# A nanobody against a MarR-family regulator

A tyrosine set among three glutamates on a helix was the landmark of this site on a MarR-family DNA-binding transcriptional regulator from Erysipelotrichales. Beside it lay strands bearing valine, isoleucine and lysine, flanked by loops.

Target sequence: MGEKRIGIEIRVLANLIGRCLNEVGFNDEQNSLTGPQGLVLGYLYDHQDHDIFQKDIEATFNVRRSSATGLLKSLETNGFIERVSVAYDARLKKIILTEKAYEFKESLEKCIQKMEAILVKDLEPQEIEDLIRIMNKIKNNLK

Starting nanobody: EVQLVESGGGVVQPGGSLRLSCVASRIIPRIRQAAWYRQTPGNQRDWLATIGRSGKGFYADSVKGRFTVSRDNAKNTVYLQMNSLRPEDTALYYCRDLYYGYWGQGTLVTVSS

This is the structural model for those sequences.
């Protein structure tokens, strides 16, 4: 009897989630975002308490610099963010949400809620709590 | 030198109202986009509201419907109108210019019966 391979199952789950995000999309009547773009924008809404830089996107989403650059450039071109140099280090650019991003926030939150509902539809409340707890332990082991 | 000055804090009863002001100094010749935050001891600052260049306000769920942001460009000032105040709104309130990133020093709001 073979053992369960948690790492493989996590990678399969990540791939399935990625396909679901691409299919659902983050859309309203006037805007269309890819899954990764929507996730980055959602992160920015949730972390307005401090300055966010590209390195924070790279770390949070565990993506290469070039991938983060492409996502941020696309969000900027579409009018959702601005990248602005900070006074104390001209090489650093903080990410600022635009009025368009704030106007899109409700639409994005609805899409995220829909995705979350798909993920948890057959899970009991205790299973959700256990999953989060276990996933946090695994993340800490990988630090 | 202080780049932003908040004022208008004070003690108010539950259900009461206060209007906070945030005046920018000469280093910020015109506020482009600004935000209001609050902080209780031992906690991080919480975002409350942002006001854009157009004067349109955007709000955290916790204050939507009770707080209103506005601006007076001639005075280089942004405002936070706080209505229906609750004891849990007791905090140090900050404004921030989002483009330059300057913070004010904060103004204390105490809501107590």
């Amino acid at each position: 009897m073979g053992e369960k391979r948690i790492g493989i199952e996590i990678r399969v789950l990540a791939n399935l989630i990625g396909r679901c995000l691409n299919e659902v999309g983050f859309n309203d009547e006037q805007n269309s975002l890819t899954g990764p773009q929507g996730l980055v924008l959602g992160y920015l809404y949730d972390h307005q308490d401090h300055d966010i830089f590209q390195k924070d996107i790279e770390a949070t989403f565990n993506v290469r610099r070039s991938s983060a650059t492409g996502l941020l450039k696309s969000l900027e071109t579409n009018g959702f963010i601005e990248r602005v140099s900070v006074a104390y280090d001209a090489r650093l650019k903080k990410i600022i949400l635009t009025e368009k991003a704030y106007e899109f926030k409700e639409s994005l939150e609805k899409c995220i809620q829909k995705m979350e509902a798909i993920l948890v539809k057959d899970l009991e409340p205790q299973e959700i709590e256990d999953l989060i707890r276990i996933m946090n332990k695994i993340k800490n082991n990988l630090k | 030198e202080v780049q932003l000055v908040e004022s208008g804090g004070g003690v108010v009863q539950p259900g009461g109202s206060l209007r906070l002001s945030c005046v920018a100094s000469r280093i910020i010749p015109r506020i482009r986009q600004a935000a209001w935050y609050r902080q209780t001891p031992g906690n991080q600052r919480d975002w409350l509201a942002t006001i854009g260049r157009s004067g349109k306000g955007f709000y955290a769920d916790s204050v939507k419907g009770r707080f209103t942001v506005s601006r007076d460009n001639a005075k280089n000032t942004v405002y936070l109108q706080m209505n229906s105040l609750r004891p849990e709104d007791t905090a140090l309130y900050y404004c921030r210019d989002l483009y330059y990133g300057y913070w004010g020093q904060g103004t204390l709001v105490t809501v107590s019966s």

Numbering runs sequentially along each chain, not by an antibody scheme. All structures and shifts in binding described here came from computation, not experiment.

In the starting model, the nanobody's W47, T50 and F58 met that tyrosine, target Y102, while its S54 and K56 engaged target E99 and E103. CDR3 ran along the strands, and its R96 formed a salt bridge with target D51. Every change was made in the nanobody and judged against the parent sequence, the best design up to that point.

## CDR3 on the strands, CDR2 on the helix

Y100D, in CDR3, gave a better predicted binder. The tyrosine had only grazed target K94, whereas the aspartate hydrogen-bonded to it through its own backbone, and neighbouring Y99 gained contact with target I96. A small acidic residue may have let the loop settle closer to the lysine. This design became the parent sequence.

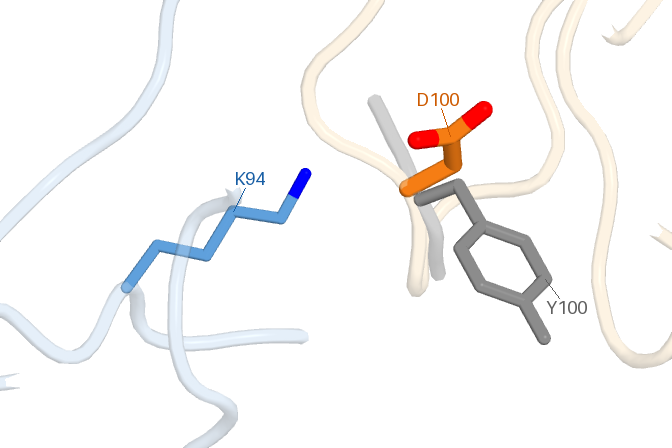
Y100D beside target K94, with the old side chain in gray, the new one in orange and target residues in blue. Each close-up shows one of several predicted models, with close polar atoms joined by dashes; a bond that most other predictions lack is treated as absent in the text.

With G52K in CDR2, predicted affinity was much lower. The glycine had lain just within reach of target E99, but the lysine design could not be placed reliably. Any attraction to the glutamate was perhaps outweighed by a lack of room.

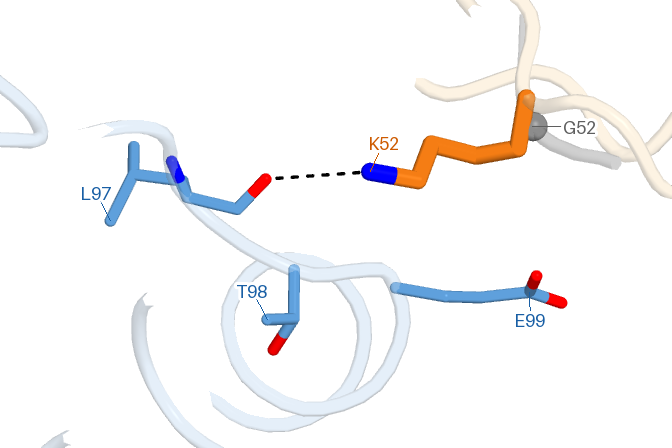
G52K with target L97, T98 and E99.

The Y99N design ranked lower. This CDR3 tyrosine had hydrogen-bonded to target E82 and rested against E82, V84 and I96; asparagine only skimmed them and target K94. A short polar side chain was probably a poor cover for the hydrophobic valine and isoleucine.

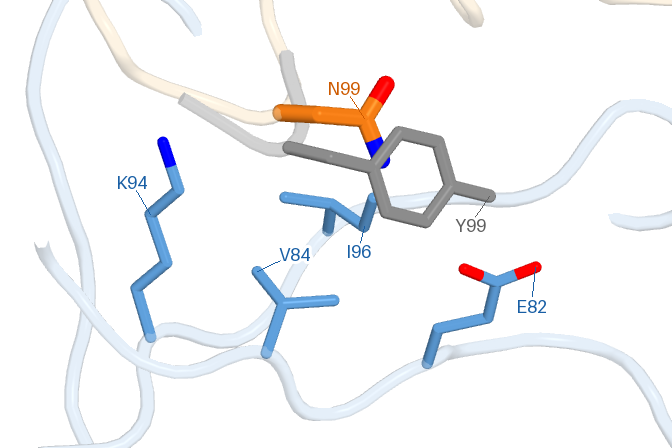
Y99N with target E82, V84, K94 and I96.

G101R, further along CDR3, left computed binding about level. Glycine had brushed target K94, and arginine instead leaned against target Y88. That contact brought no clear benefit, and the change was not kept.

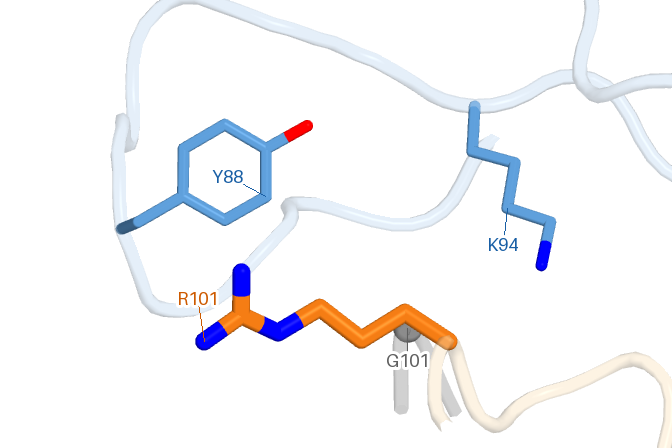
G101R with target Y88 and K94.

When G52N and Y99H were combined, the modelled interface deteriorated sharply. No dependable arrangement emerged to compare with the glycine near target E99 or the tyrosine over the strands, and the loss could not be assigned to either change.

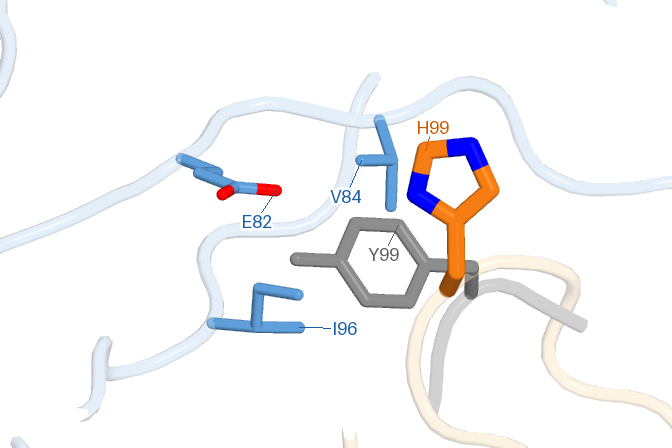
Y99H with target E82, V84 and I96.

Computed binding went up with F58Y and G101E together. In CDR2, Y58 kept the phenylalanine's contacts with target E99, Y102 and E103 and added hydrogen bonds to both glutamates, while the nanobody's K56 settled against E103. In CDR3, E101 reached a loop where glycine had offered no side chain, lying against target V86 and Y88 and hydrogen-bonding to the backbone of A87. Either could have helped, and both entered the parent sequence.

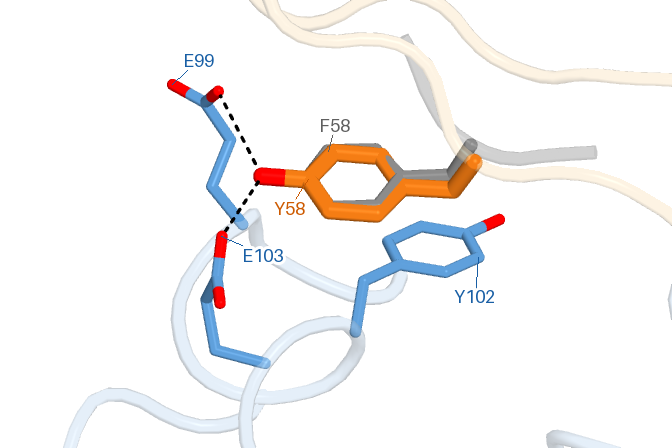
F58Y with target E99, Y102 and E103.

The pair Y58W and Y99F ranked about the same and was set aside. Tryptophan still covered target E99, Y102 and E103, and phenylalanine still covered target E82, V84 and I96, though the tyrosines' hydrogen bonds were gone. This suggested that the rings mattered more than their hydroxyls.

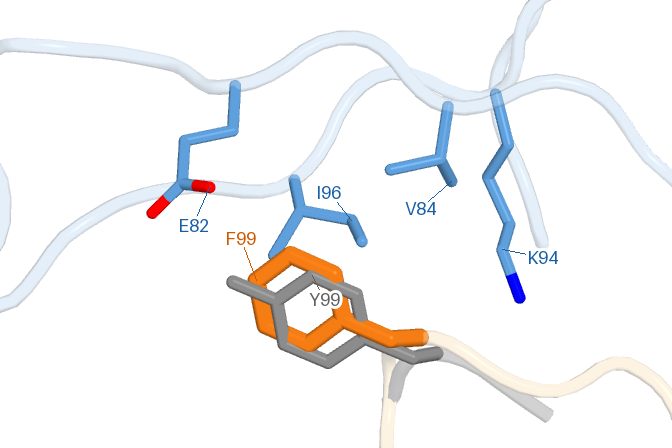
Y99F with target E82, V84, K94 and I96.

## Around the helix and the aspartate loop

G52R produced a far poorer predicted binder. Unlike glycine, arginine pressed against target E99 and Y102, but the nanobody's W47 lost Y102 while gaining target D49. Its K56 no longer nestled against target E103, and its Y58 lost the hydrogen bond to E99. The added bulk seemed to displace established contacts.

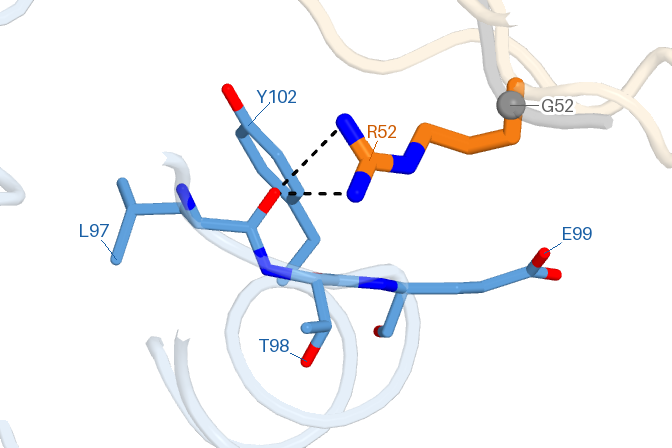
G52R with target L97, T98, E99 and Y102.

Predicted affinity fell steeply with S54A and R96G. Alanine gave up the serine's hydrogen bonds to target E99, and glycine gave up the salt bridge to target D51. The nanobody's Y58, D100 and E101 also lost contacts, although its R45 found the backbone of target D49. Removing polar anchors from both CDRs may have loosened the whole interface, but their shares could not be separated.

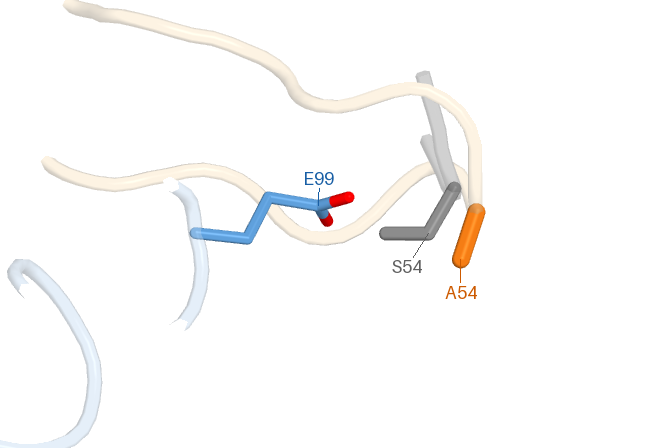
S54A beside target E99.

R96F alone ranked far lower. Arginine had paired with target D51 despite the nearby positive charge of target K94; with phenylalanine, the model found no convincing way to dock. A ring cannot supply that charge pairing, which plausibly explained the loss.

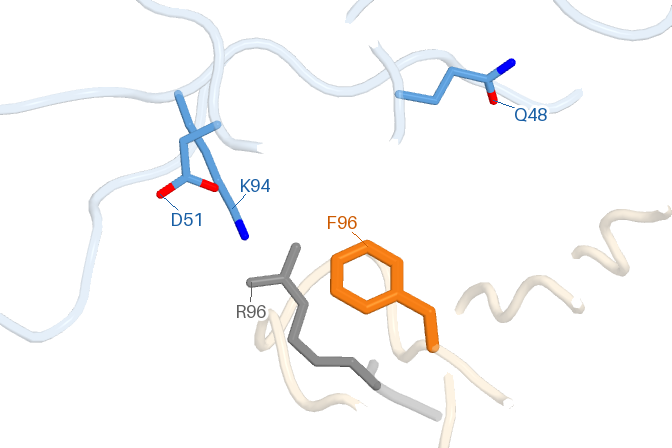
R96F with target Q48, D51 and K94.

G52K, now made in the parent sequence carrying Y58 and E101, sent computed binding far down. Lysine filled the space beside target T98, E99 and Y102 and hydrogen-bonded to the backbone of L97. The nanobody's Q33 lost its own bond to that backbone, and its K56 lost close packing with target E103. The lysine appeared to compete with its neighbours.

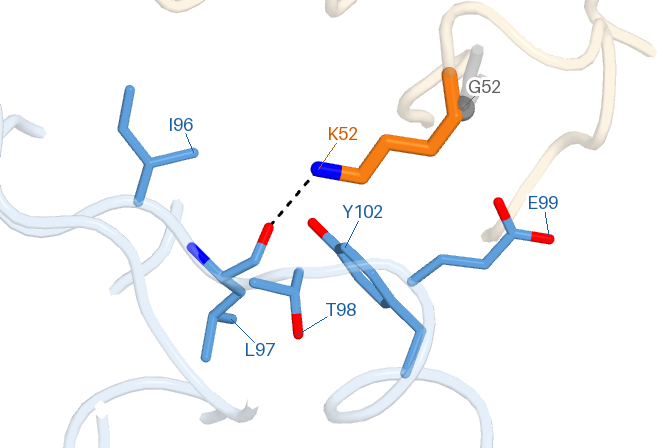
G52K with target I96, L97, T98, E99 and Y102.

## The helical glutamates and the Y88 loop

The modelled interface was about as good after K56R and E101S, which were not retained. Arginine preserved the lysine's salt bridge to target E103. Serine, like glutamate, contacted target V86 and Y88 and bonded to the backbone of A87, while the nanobody's own Y102 came against A87 and Y88. Position 101 apparently did not need a negative charge.

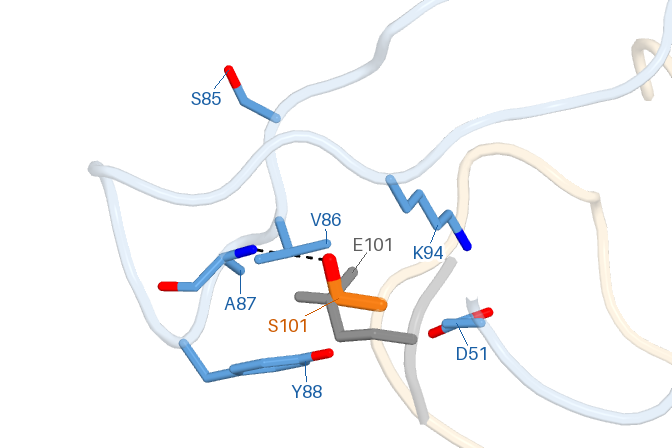
E101S with target D51, S85, V86, A87, Y88 and K94.

Reverting position 58 with Y58F made little difference to predicted affinity, and the parent sequence kept its tyrosine. The ring stayed against target E99, Y102 and E103, without the hydrogen bonds or the packing of nanobody K56 against E103. The earlier joint gain therefore probably owed more to G101E.

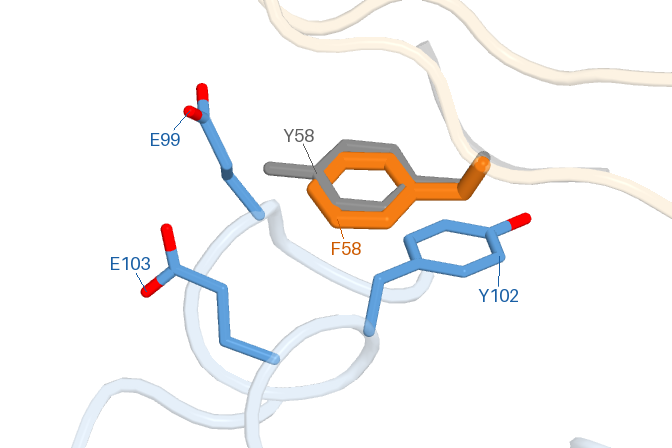
Y58F with target E99, Y102 and E103.

K56H also ranked level with the parent sequence and was not adopted. Histidine made only glancing contact with target E99 and E103, abandoning the salt bridge to E103. That ion pair evidently added little, as is common where water competes for surface charges.

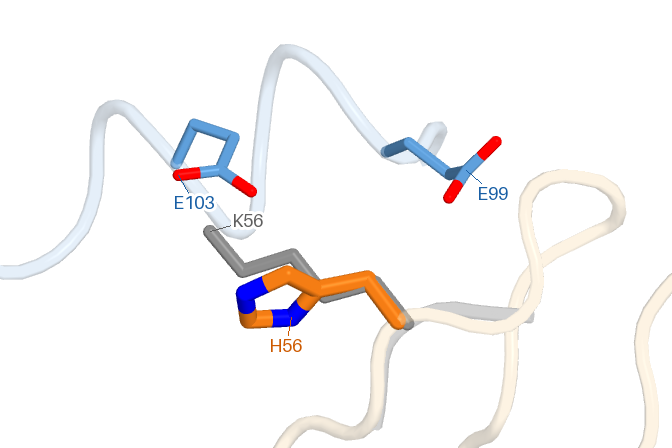
K56H with target E99 and E103.

Y58K was a much poorer predicted binder. Lysine retained contact with target Y102 but lost the tyrosine's hold on E99 and E103, and nanobody K56 packed less closely with E103. Even between glutamates, a flexible cation seemed no substitute for a broad aromatic face.

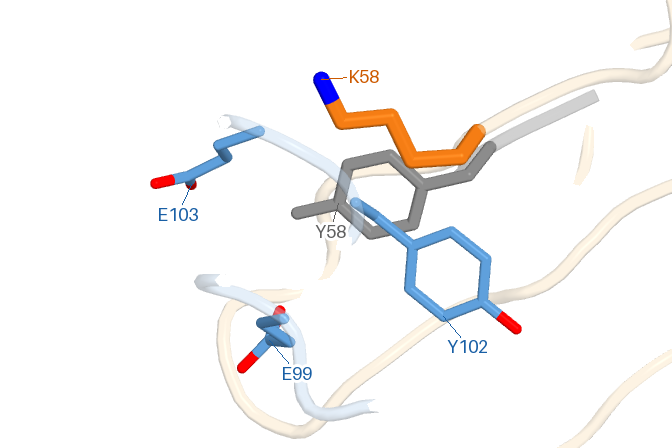
Y58K with target E99, Y102 and E103.

## The CDR3 loop and its CDR2 neighbours

With L98F and E101P, the modelled interface deteriorated. Phenylalanine kept the leucine's backbone hydrogen bond to target K94 and added contacts with target I96 and Y102. Proline still touched target Y88 but lost V86 and the bond to A87. Proline may have constrained the loop, or the larger ring may have crowded it.

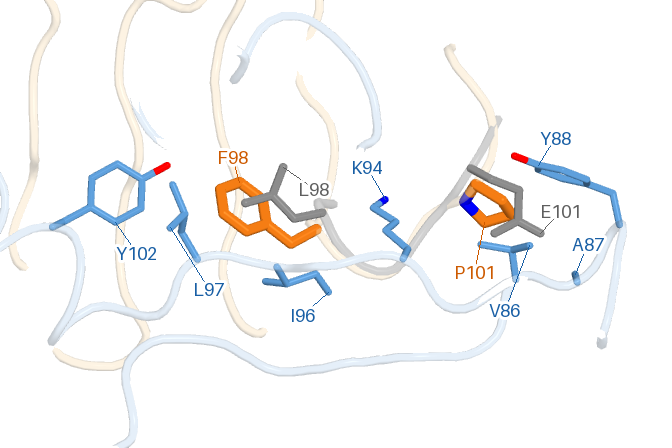
L98F and E101P with target V86, A87, Y88, K94, I96, L97 and Y102.

Computed binding dropped heavily for S54Y with R96N. The changes replaced the hydrogen-bonding partner of target E99 and the charged partner of target D51, and no trustworthy complex resulted. Losing the arginine could have sufficed, but a bulky residue at 54 may also have contributed.

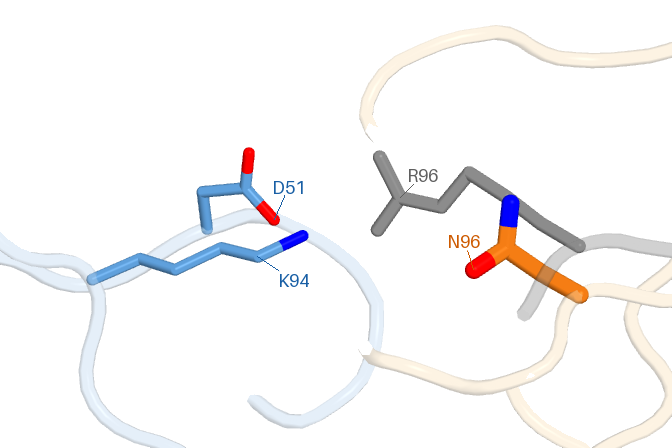
R96N with target D51 and K94.

Pairing G52K with Y102I in the nanobody gave a design that ranked far lower. Neither tyrosine nor isoleucine at 102 held a steady contact with the target. Lysine again bonded to the backbone of target L97 while nanobody Q33 lost that bond; nanobody K56 and E101 also lost contacts, though W47 gained one with target D49. Given its effect alone, G52K was the likelier cause.

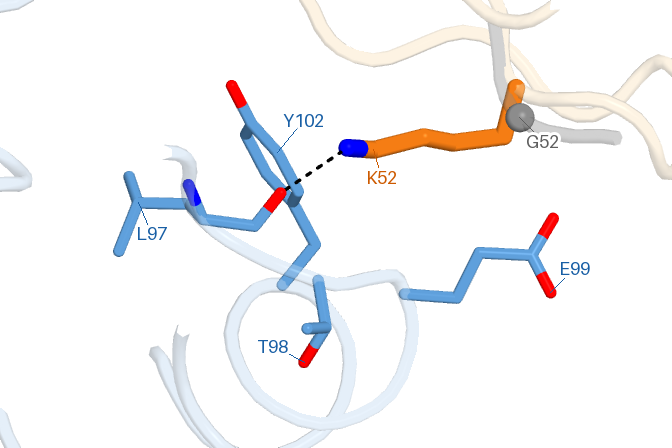
G52K with target L97, T98, E99 and Y102.

## What the site favors

The best design carried F58Y, Y100D and G101E. It was a far better predicted binder than the starting nanobody, with an interface modelled at moderate confidence.

Final nanobody: EVQLVESGGGVVQPGGSLRLSCVASRIIPRIRQAAWYRQTPGNQRDWLATIGRSGKGYYADSVKGRFTVSRDNAKNTVYLQMNSLRPEDTALYYCRDLYDEYWGQGTLVTVSS

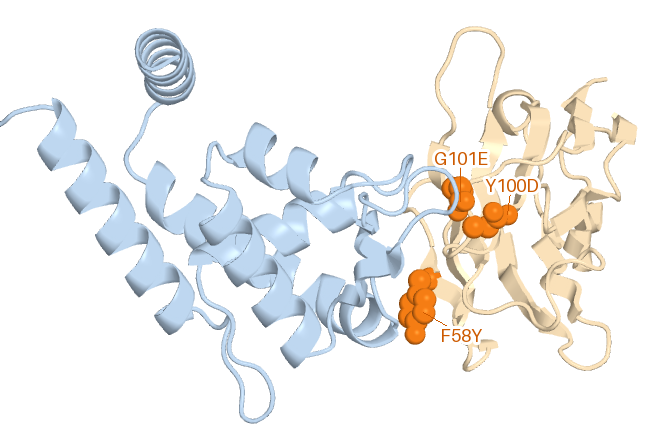
The whole final complex, with the target in pale blue, the nanobody in pale orange and side chains that differ from the start as orange spheres.

On the helix, the predictions favored an aromatic ring at nanobody position 58 across target E99, Y102 and E103, with glycine at 52 leaving room for the surrounding contacts. Nanobody Q33, W47, T50 and S54 also held this region, although none was varied alone. Position 56 was tolerant.

In CDR3, they favored arginine at 96 opposite target D51 and a ring at 99 over target V84 and I96. Aspartate suited position 100, beside target K94, and glutamate or probably serine suited 101, reaching the backbone of target A87.

The predictions argued against bulk at nanobody position 52, lysine at 58, loss of the arginine at 96 and a short polar residue at 99. Although the helix was acidic, adding positive charge at 52 or 58 lowered predicted affinity, and preserving the fit appeared to matter more.